The target is a DUF3137 domain-containing protein from Gammaproteobacteria.

Target sequence: MLDTQLRTHEPLKEIDSGKIGLMVDSSSQAIVDELNAKRKRLRLWPLVAALTVGAFVLTANKQLPPWAGLMALIVGGLLTLATYYWDLLRKTTVMLYDIESEFAGVVEQLHTAFEGVRSCRATWHLQAQGKVLDRKYHAGASHLVTRSSIALALKNPPFVKTNVATPCIPVGRQTLYFFPDKVLVFEANGVGAVSYENLKVDISTTNFIEDGAVPKDAEIVNTTWKFVNKKGGPDRRFKNNRKLPVVRYEEVQFSSNTGLLERIQISCVGRTFSLAQAISSIGHVQGERQ

Starting minibinder: MPPPNGAWYLGNFKTIKDQIDFLEQEPDPEKREYLIKELVEVLKSDPDPIGEKLLLKTFEEAFEENGSEEIIKYFRKFIEQ

Computed backbone of the complex, before any changes:
Amino acid sequence: MLDTQLRTHEPLKEIDSGKIGLMVDSSSQAIVDELNAKRKRLRLWPLVAALTVGAFVLTANKQLPPWAGLMALIVGGLLTLATYYWDLLRKTTVMLYDIESEFAGVVEQLHTAFEGVRSCRATWHLQAQGKVLDRKYHAGASHLVTRSSIALALKNPPFVKTNVATPCIPVGRQTLYFFPDKVLVFEANGVGAVSYENLKVDISTTNFIEDGAVPKDAEIVNTTWKFVNKKGGPDRRFKNNRKLPVVRYEEVQFSSNTGLLERIQISCVGRTFSLAQAISSIGHVQGERQ
Amino acid sequence: MPPPNGAWYLGNFKTIKDQIDFLEQEPDPEKREYLIKELVEVLKSDPDPIGEKLLLKTFEEAFEENGSEEIIKYFRKFIEQ
């Protein structure tokens, strides 16, 4: 990223959600309050582990017999383990679902669509973007994007046990968990919820200039040069210039009226429509039952 | 009353009496048995065998202290399965 008086791009703008405490639908307040209360309870086992290491170092510094160090590690290790399970017991929430047969169909559609997206070779979280002002330095791109690789999985939120599979999309500071009745949004210090009625899913296709490896399931639609001249060819003034593939990716934006805003990029085009459709279908069924 | 979309919430350690009252207040005995079965299966699904035993023991002790004989009977039945 260049920080110069002659900028080649606009400052990157974070693609990020609003405050988690405002991300709550009224219908979900009780479970969100319970999850937040348990979320605020600090895990104590790392502190006990740190004190154990400190005690061991102290026995060495005081030149105590070797068995004193061994005992410190054994007692401290047992206390750490006991504290770990105390943290487990006092922070765990059990969420049980008995899904009506009509609703089970739309939930299964969501899980099937999620697996279709998960089967793609690569998925990224789009962290920030900015407009390019001088395309010569950026392979002719109109926008710059920072991204990080993510993995979609069926995974429970931390300290949550449930009898349903929960599609999980990590999106930076936040992680989305798709429960049958709502999307739970977890971050380090809080939990929010978005109903499927209020969850907007926007899909677009983009041509992305790859500087790294191209996933095997991705379509290369063109090539460009790292540094381009005014006609779109290579700028020969740069000795380290090289060809870059232009790859077609699919982008999905999740947003809500309550402040959710997250965007992901997927290496295989054509997999996300079913996901958006499933989310819309769950939201529709929920709206009719009110 | 049942939540929308059939969601039920049982907290651990927060409201043991409330969780027991929730199960005992369910008027459908087949639903009560189902929820107890699902609770046990969820607790058994813990990949940590020590965590599994501690969670099962904690719930069993709570049901023994505060629960009806019916709930304790089903809970123990499903543990053995």
């Amino acid at each position: 990223m260049l920080d110069t008086q002659l900028r080649t791009h606009e400052p990157l703008k974070e693609i990020d959600s609003g405050k988690i405490g405002l991300m709550v639908d009224s219908s979900s307040q009780a479970i969100v309050d319970e999850l937040n209360a348990k979320r605020k309870r600090l895990r104590l086992w790392p502190l006990v582990a740190a004190l154990t290491v400190g005690a061991f170092v102290l026995t060495a510094n005081k030149q105590l017999p070797p068995w004193a160090g061994l005992m410190a590690l054994i007692v401290g290790g047992l206390l750490t383990l006991a504290t770990y399970y105390w943290d487990l017991l006092r922070k765990t929430t059990v969420m049980l679902y008995d899904i009506e047969s009509e609703f089970a169909g739309v939930v299964e559609q969501l899980h099937t669509a999620f697996e279709g997206v998960r089967s793609c070779r690569a998925t990224w979280h789009l962290q920030a973007q900015g407009k390019v002002l001088d395309r010569k330095y950026h392979a002719g791109a109109s926008h710059l994007v920072t991204r990080s690789s993510i993995a979609l999985a069926l995974k429970n939120p931390p300290f949550v046990k449930t009898n349903v599979a929960t599609p999980c999309i990590p999106v930076g500071r936040q992680t989305l968990y798709f429960f049958p009745d709502k999307v739970l949004v977890f971050e380090a210090n809080g939990v929010g919820a978005v109903s499927y009625e209020n969850l907007k899913v926007d899909i677009s296709t983009t041509n992305f200039i790859e500087d790294g490896a191209v996933p095997k399931d991705a379509e290369i639609v063109n090539t460009t040069w790292k540094f381009v001249n005014k006609k779109g060819g290579p700028d020969r003034r740069f000795k380290n210039n090289r060809k870059l593939p232009v790859v077609r990716y699919e982008e999905v934006q999740f947003s809500s009226n309550t402040g959710l805003l997250e965007r992901i990029q997927i290496s295989c085009v054509g997999r996300t429509f079913s996901l958006a459709q499933a989310i819309s279908s769950i939201g529709h069924v929920q709206g009719e039952r009110q | 009353m049942p939540p929308p979309n059939g969601a039920w919430y049982l907290g651990n350690f927060k409201t043991i009496k409330d969780q027991i009252d929730f199960l005992e207040q369910e008027p459908d005995p087949e639903k009560r048995e189902y929820l107890i079965k699902e609770l046990v299966e969820v607790l058994k699904s813990d990949p940590d065998p020590i965590g599994e035993k501690l969670l099962l023991k904690t719930f069993e002790e709570a049901f023994e202290e505060n629960g009806s004989e019916e709930i304790i009977k089903y809970f123990r039945k499903f543990i053995e399965q």

All structures and binding changes described here are computed predictions, not experimental observations.

The first mutant is Y9L+K31T+I50R. In the starting binder, our parent sequence, strand residue Y9 lies against target I31 and M95 and hydrogen-bonds to D181 and K182. Binder K31 forms a salt bridge with target D98, and I50 rests on target Y85. The swaps make predicted binding much weaker, and no reliable complex emerges. Losing a hydroxyl, a charge pair and a nonpolar contact together probably costs too much, so the parent stays.

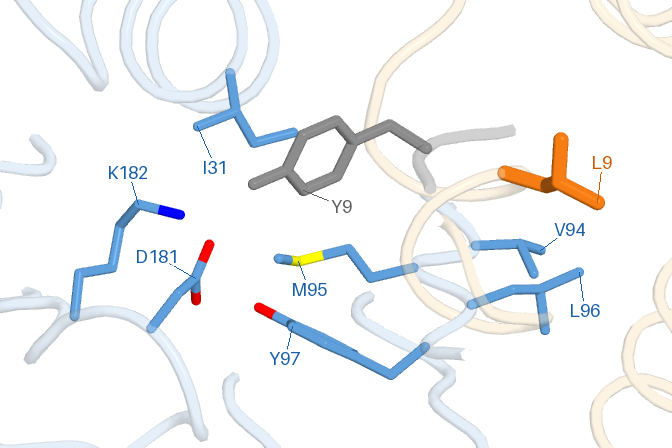
Y9L laid onto the parent's pose near target I31, M95, D181 and K182, with the old side chain gray, the new one orange and target residues blue. Throughout, dashed lines are the polar contacts of just the one model drawn; the text follows the consensus of the predictions, so the two can differ.

Y9M+Y34R+D48Y replaces the same tyrosine, along with Y34, which touches target D98, and D48, which hydrogen-bonds to target Y85. The binder's modelled hold loosens sharply. R34 gains a salt bridge with D98, but M9 cannot make the tyrosine's side-chain hydrogen bonds, Y48 only grazes the target, and binder G6 loses its backbone bond to D98. The new charge pair apparently cannot offset these losses.

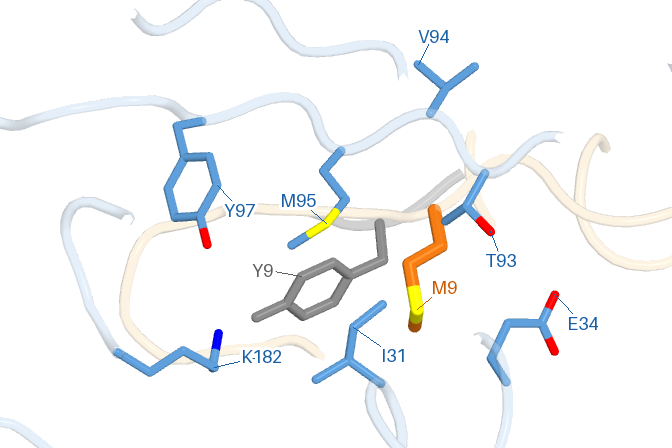
Y9M among target I31, E34, T93, V94 and M95.

In N5Q+E38M+L54I, the original N5 contacts target F103 and D181, E38 hydrogen-bonds to target N163, and L54 leans on target Y85. Set against the parent, this mutant is predicted to bind less well. I54 keeps Y85 and adds L89, but Q5 loses steady contact, and M38 trades the hydrogen bond for contact with target L96 and Y97. The surrendered contacts may matter more than the added ones.

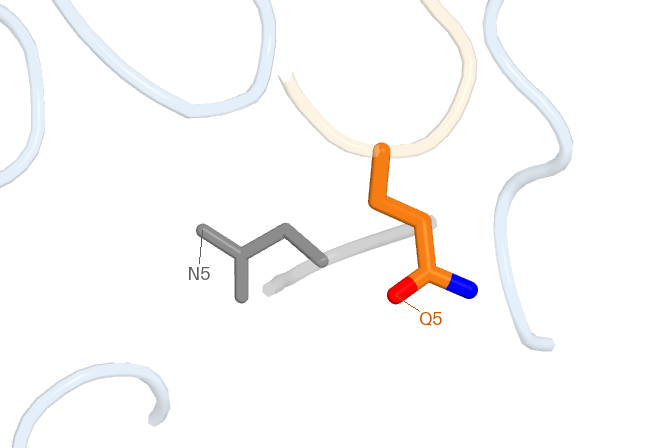
N5Q with the old binder laid onto the new pose, and no target residue close enough to draw.

Next comes L10F+F13Y+L54G. Binder L10 makes a backbone hydrogen bond to target V94 and nestles against V94 and L96, while F13 meets target L89 and R90, and L54 meets Y85. The model suggests that these swaps diminish binding. F10 retains the backbone bond and L96, but neither Y13 nor G54 stays in touch with the target. Thinner nonpolar packing is a plausible cause.

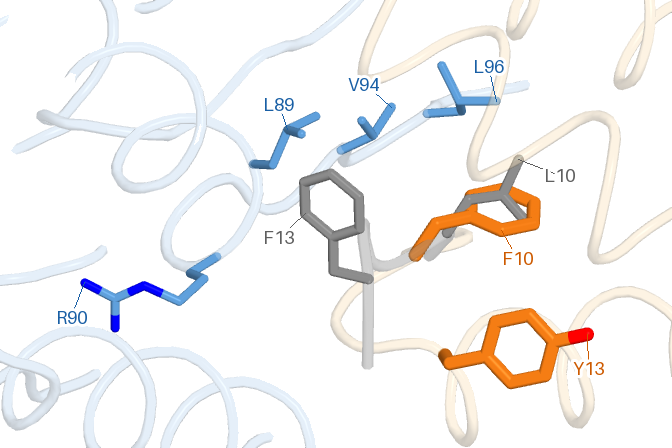
L10F and F13Y beside target L89, R90, V94 and L96.

N5Q+E38D+L54Q returns to the binder residues that meet target F103 and D181, N163, and Y85, respectively. Predicted binding weakens greatly, and the binder cannot be placed with confidence. Aspartate may be too short to reach N163, and glutamine is a polar substitute for a leucine facing an aromatic ring.

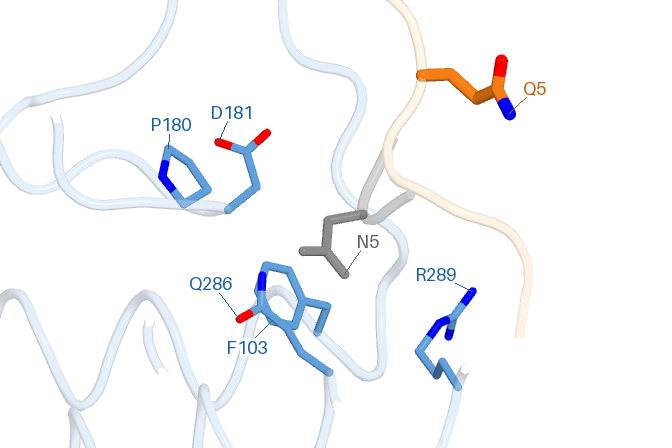
N5Q laid onto the parent's pose near target F103, D181 and Q286.

Consider G6I+L39I+L55S. The G6 backbone bonds to target D98, L39 brushes target V94 and L96, and L55 sits against target L89 and K161. The swaps make computed binding far weaker, leaving no trustworthy pose. A branched isoleucine may not tolerate the backbone shape that glycine adopts, while serine gives up leucine's nonpolar bulk.

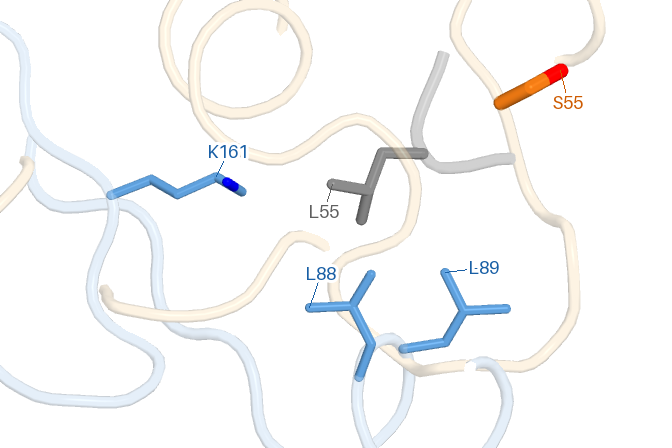
L55S laid onto the parent's pose near target L88, L89 and K161.

K31R+L39I+D46V alters the binder's salt bridges from K31 to target D98 and from D46 to target K161, plus the lightly engaged L39. The predicted hold loosens drastically, with no dependable binding arrangement. Arginine preserves a positive charge, whereas valine cannot pair with K161. That makes D46V a natural suspect, though it is not tested alone.

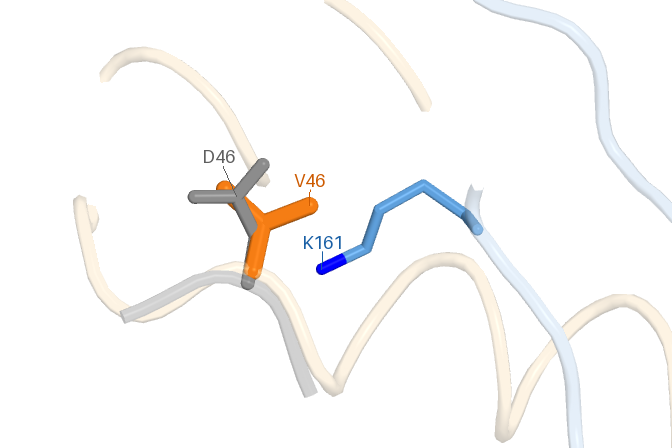
D46V beside target K161.

With N5D+Y34F+D46K, the residues replaced are N5 near target F103 and D181, Y34 against D98, and D46 paired with K161. Compared with the parent, modelled binding is inferior. F34 keeps its contact, and D5 gains a hydrogen bond to target Q286 but brings negative charge close to D181. K46 scarcely reaches K161. Poorer charge matching at both sites is a likely explanation.

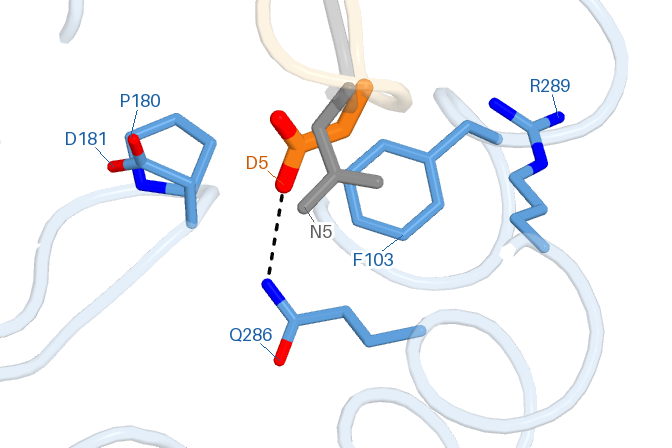
N5D among target F103, P180, D181, Q286 and R289.

In K14R+L35S+E38W, the original K14 has no lasting target contact, L35 skims target L96, and E38 bonds to target N163. According to the model, binding likely suffers a large drop, and no convincing complex forms. Tryptophan may fit poorly in glutamate's place, and serine could undermine the binder's own helix packing.

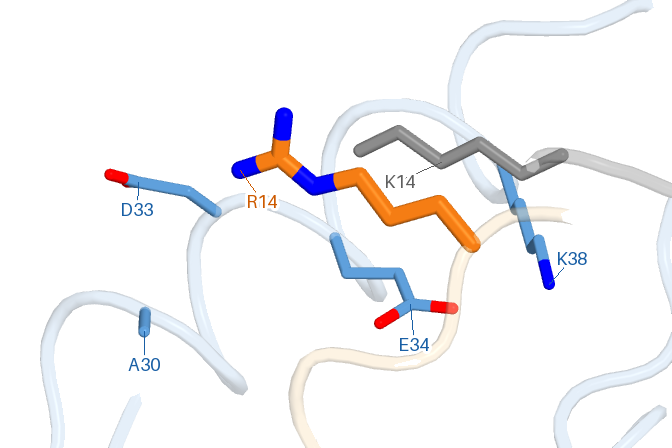
K14R laid onto the parent's pose near target A30, D33, E34 and K38.

L10E+G11R+D46A changes L10, which lies on target V94 and L96, its neighbor G11, which lightly meets target E34, K38 and V94, and D46, the partner of target K161. Predicted binding weakens severely, and the binder's position becomes uncertain. The mutant probably suffers from placing a charge on a nonpolar surface while removing one from a salt bridge.

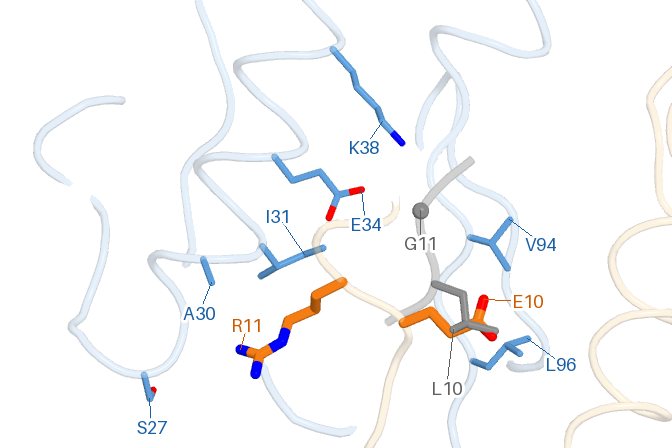
L10E and G11R near target I31, E34, K38, V94 and L96.

Now take F13M+E38D+V42Y. Binder F13 touches target L89 and R90, E38 bonds to N163, and V42 tucks against target L96, K161, T162 and N163. These swaps make predicted binding much weaker, without a credible pose. Tyrosine may be too large for valine's niche, although E38D also appears in an earlier mutant with a large loss.

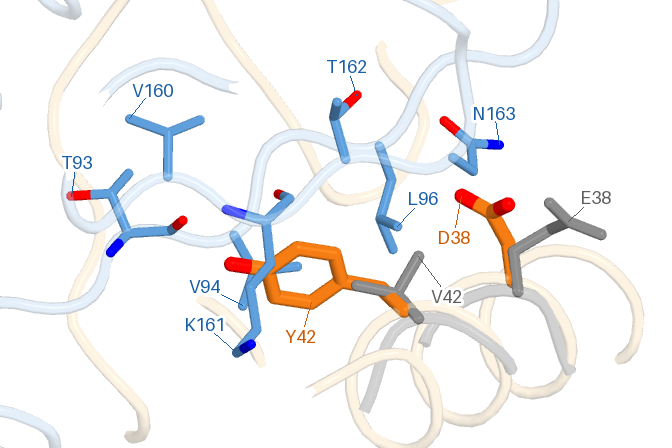
V42Y and E38D laid onto the parent's pose near target L96, K161, T162 and N163.

For N12D+Y34N+D48M, the original N12 just reaches target K38 and T92, Y34 lies against D98, and D48 bonds to Y85. The computed hold loosens greatly. D12 remains marginal, N34 loses contact, M48 merely brushes Y85, and binder Y9 loses its bond to target D181. Both swaps tried at D48 remove the Y85 hydrogen bond and accompany large losses, suggesting that it is useful. The starting design is still the parent.

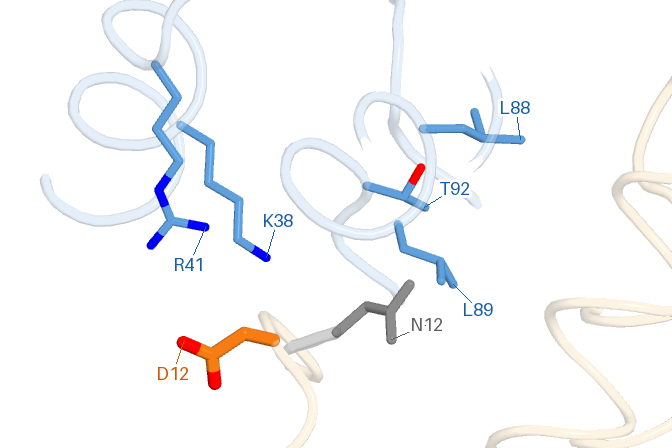
N12D near target K38, R41 and T92.

In P3F+V42I+G51F, the original P3 makes no steady contact, V42 occupies the niche by target L96 and K161 through N163, and G51 hardly touches target Y85 and L88. Against the parent, predicted binding is superior. F3 stays unengaged, but I42 adds target V94, and F51 spreads across Y85, L88, L89 and K161. The pose shifts, costing G6 its backbone bond to D98 and L55 its contact with L89. Better filling of the interface probably outweighs this, though no swap is isolated. This mutant becomes the parent sequence.

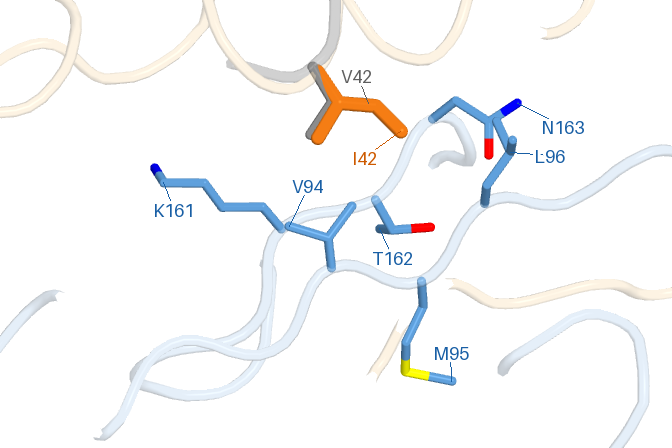
V42I among target V94, L96, K161, T162 and N163.

Q19F+E52R+Q81E changes binder residues that have no steady target contact in the new parent. From what the model says, it likely enhances binding greatly. F19 now rests on target L96, while R52 and E81 remain unengaged. The pose shifts again: binder G6 regains its bond to D98 and L10 gains contact with V94, though L35 leaves L96. Covering L96 with an aromatic ring may help, but indirect effects of the other swaps cannot be excluded. These swaps are kept too.

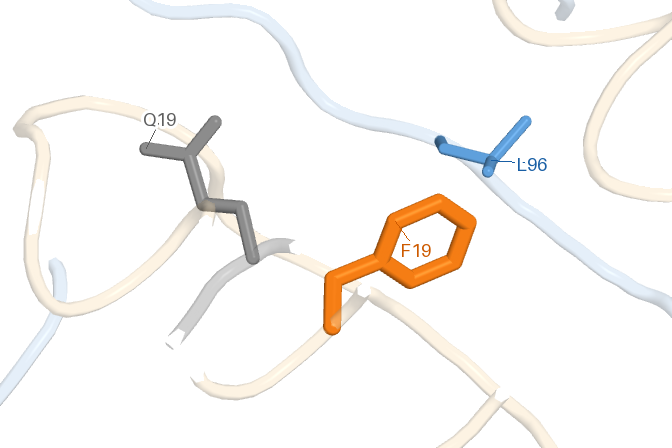
Q19F beside target L96.

The best design overall is therefore P3F+Q19F+V42I+G51F+E52R+Q81E, predicted to bind far better than the start.

Final sequence: MPFPNGAWYLGNFKTIKDFIDFLEQEPDPEKREYLIKELVEILKSDPDPIFRKLLLKTFEEAFEENGSEEIIKYFRKFIEE

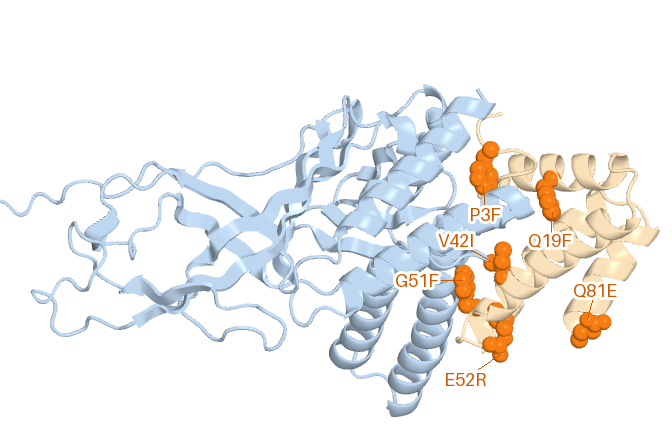
The final complex, with the target pale blue, the binder pale orange and the changed side chains as orange spheres.

For this target, the predictions favor a binder whose G6, W8 and L10 backbones hydrogen-bond to target D98, L96 and V94, pairing along its strand. Binder position 9 appears to suit tyrosine, whose ring meets target I31 and M95 while its hydroxyl reaches D181 and K182.

Nonpolar side chains carry much of the rest. Binder L10, F19, I42 and F59 cover the target's V94 and L96 surface, while I50, F51 and L54 cover the helical patch of Y85, L88 and L89. Around these, the favored designs keep matched polar partners: binder K31 with target D98, E38 with N163, D46 with K161, and D48 with Y85.

The predictions argue against putting charged, polar or tiny residues at those nonpolar sites, removing the polar partners, adding an acid beside target D181, or placing a large ring at binder position 42. Because every mutant combines several swaps, these preferences are inferences about each position.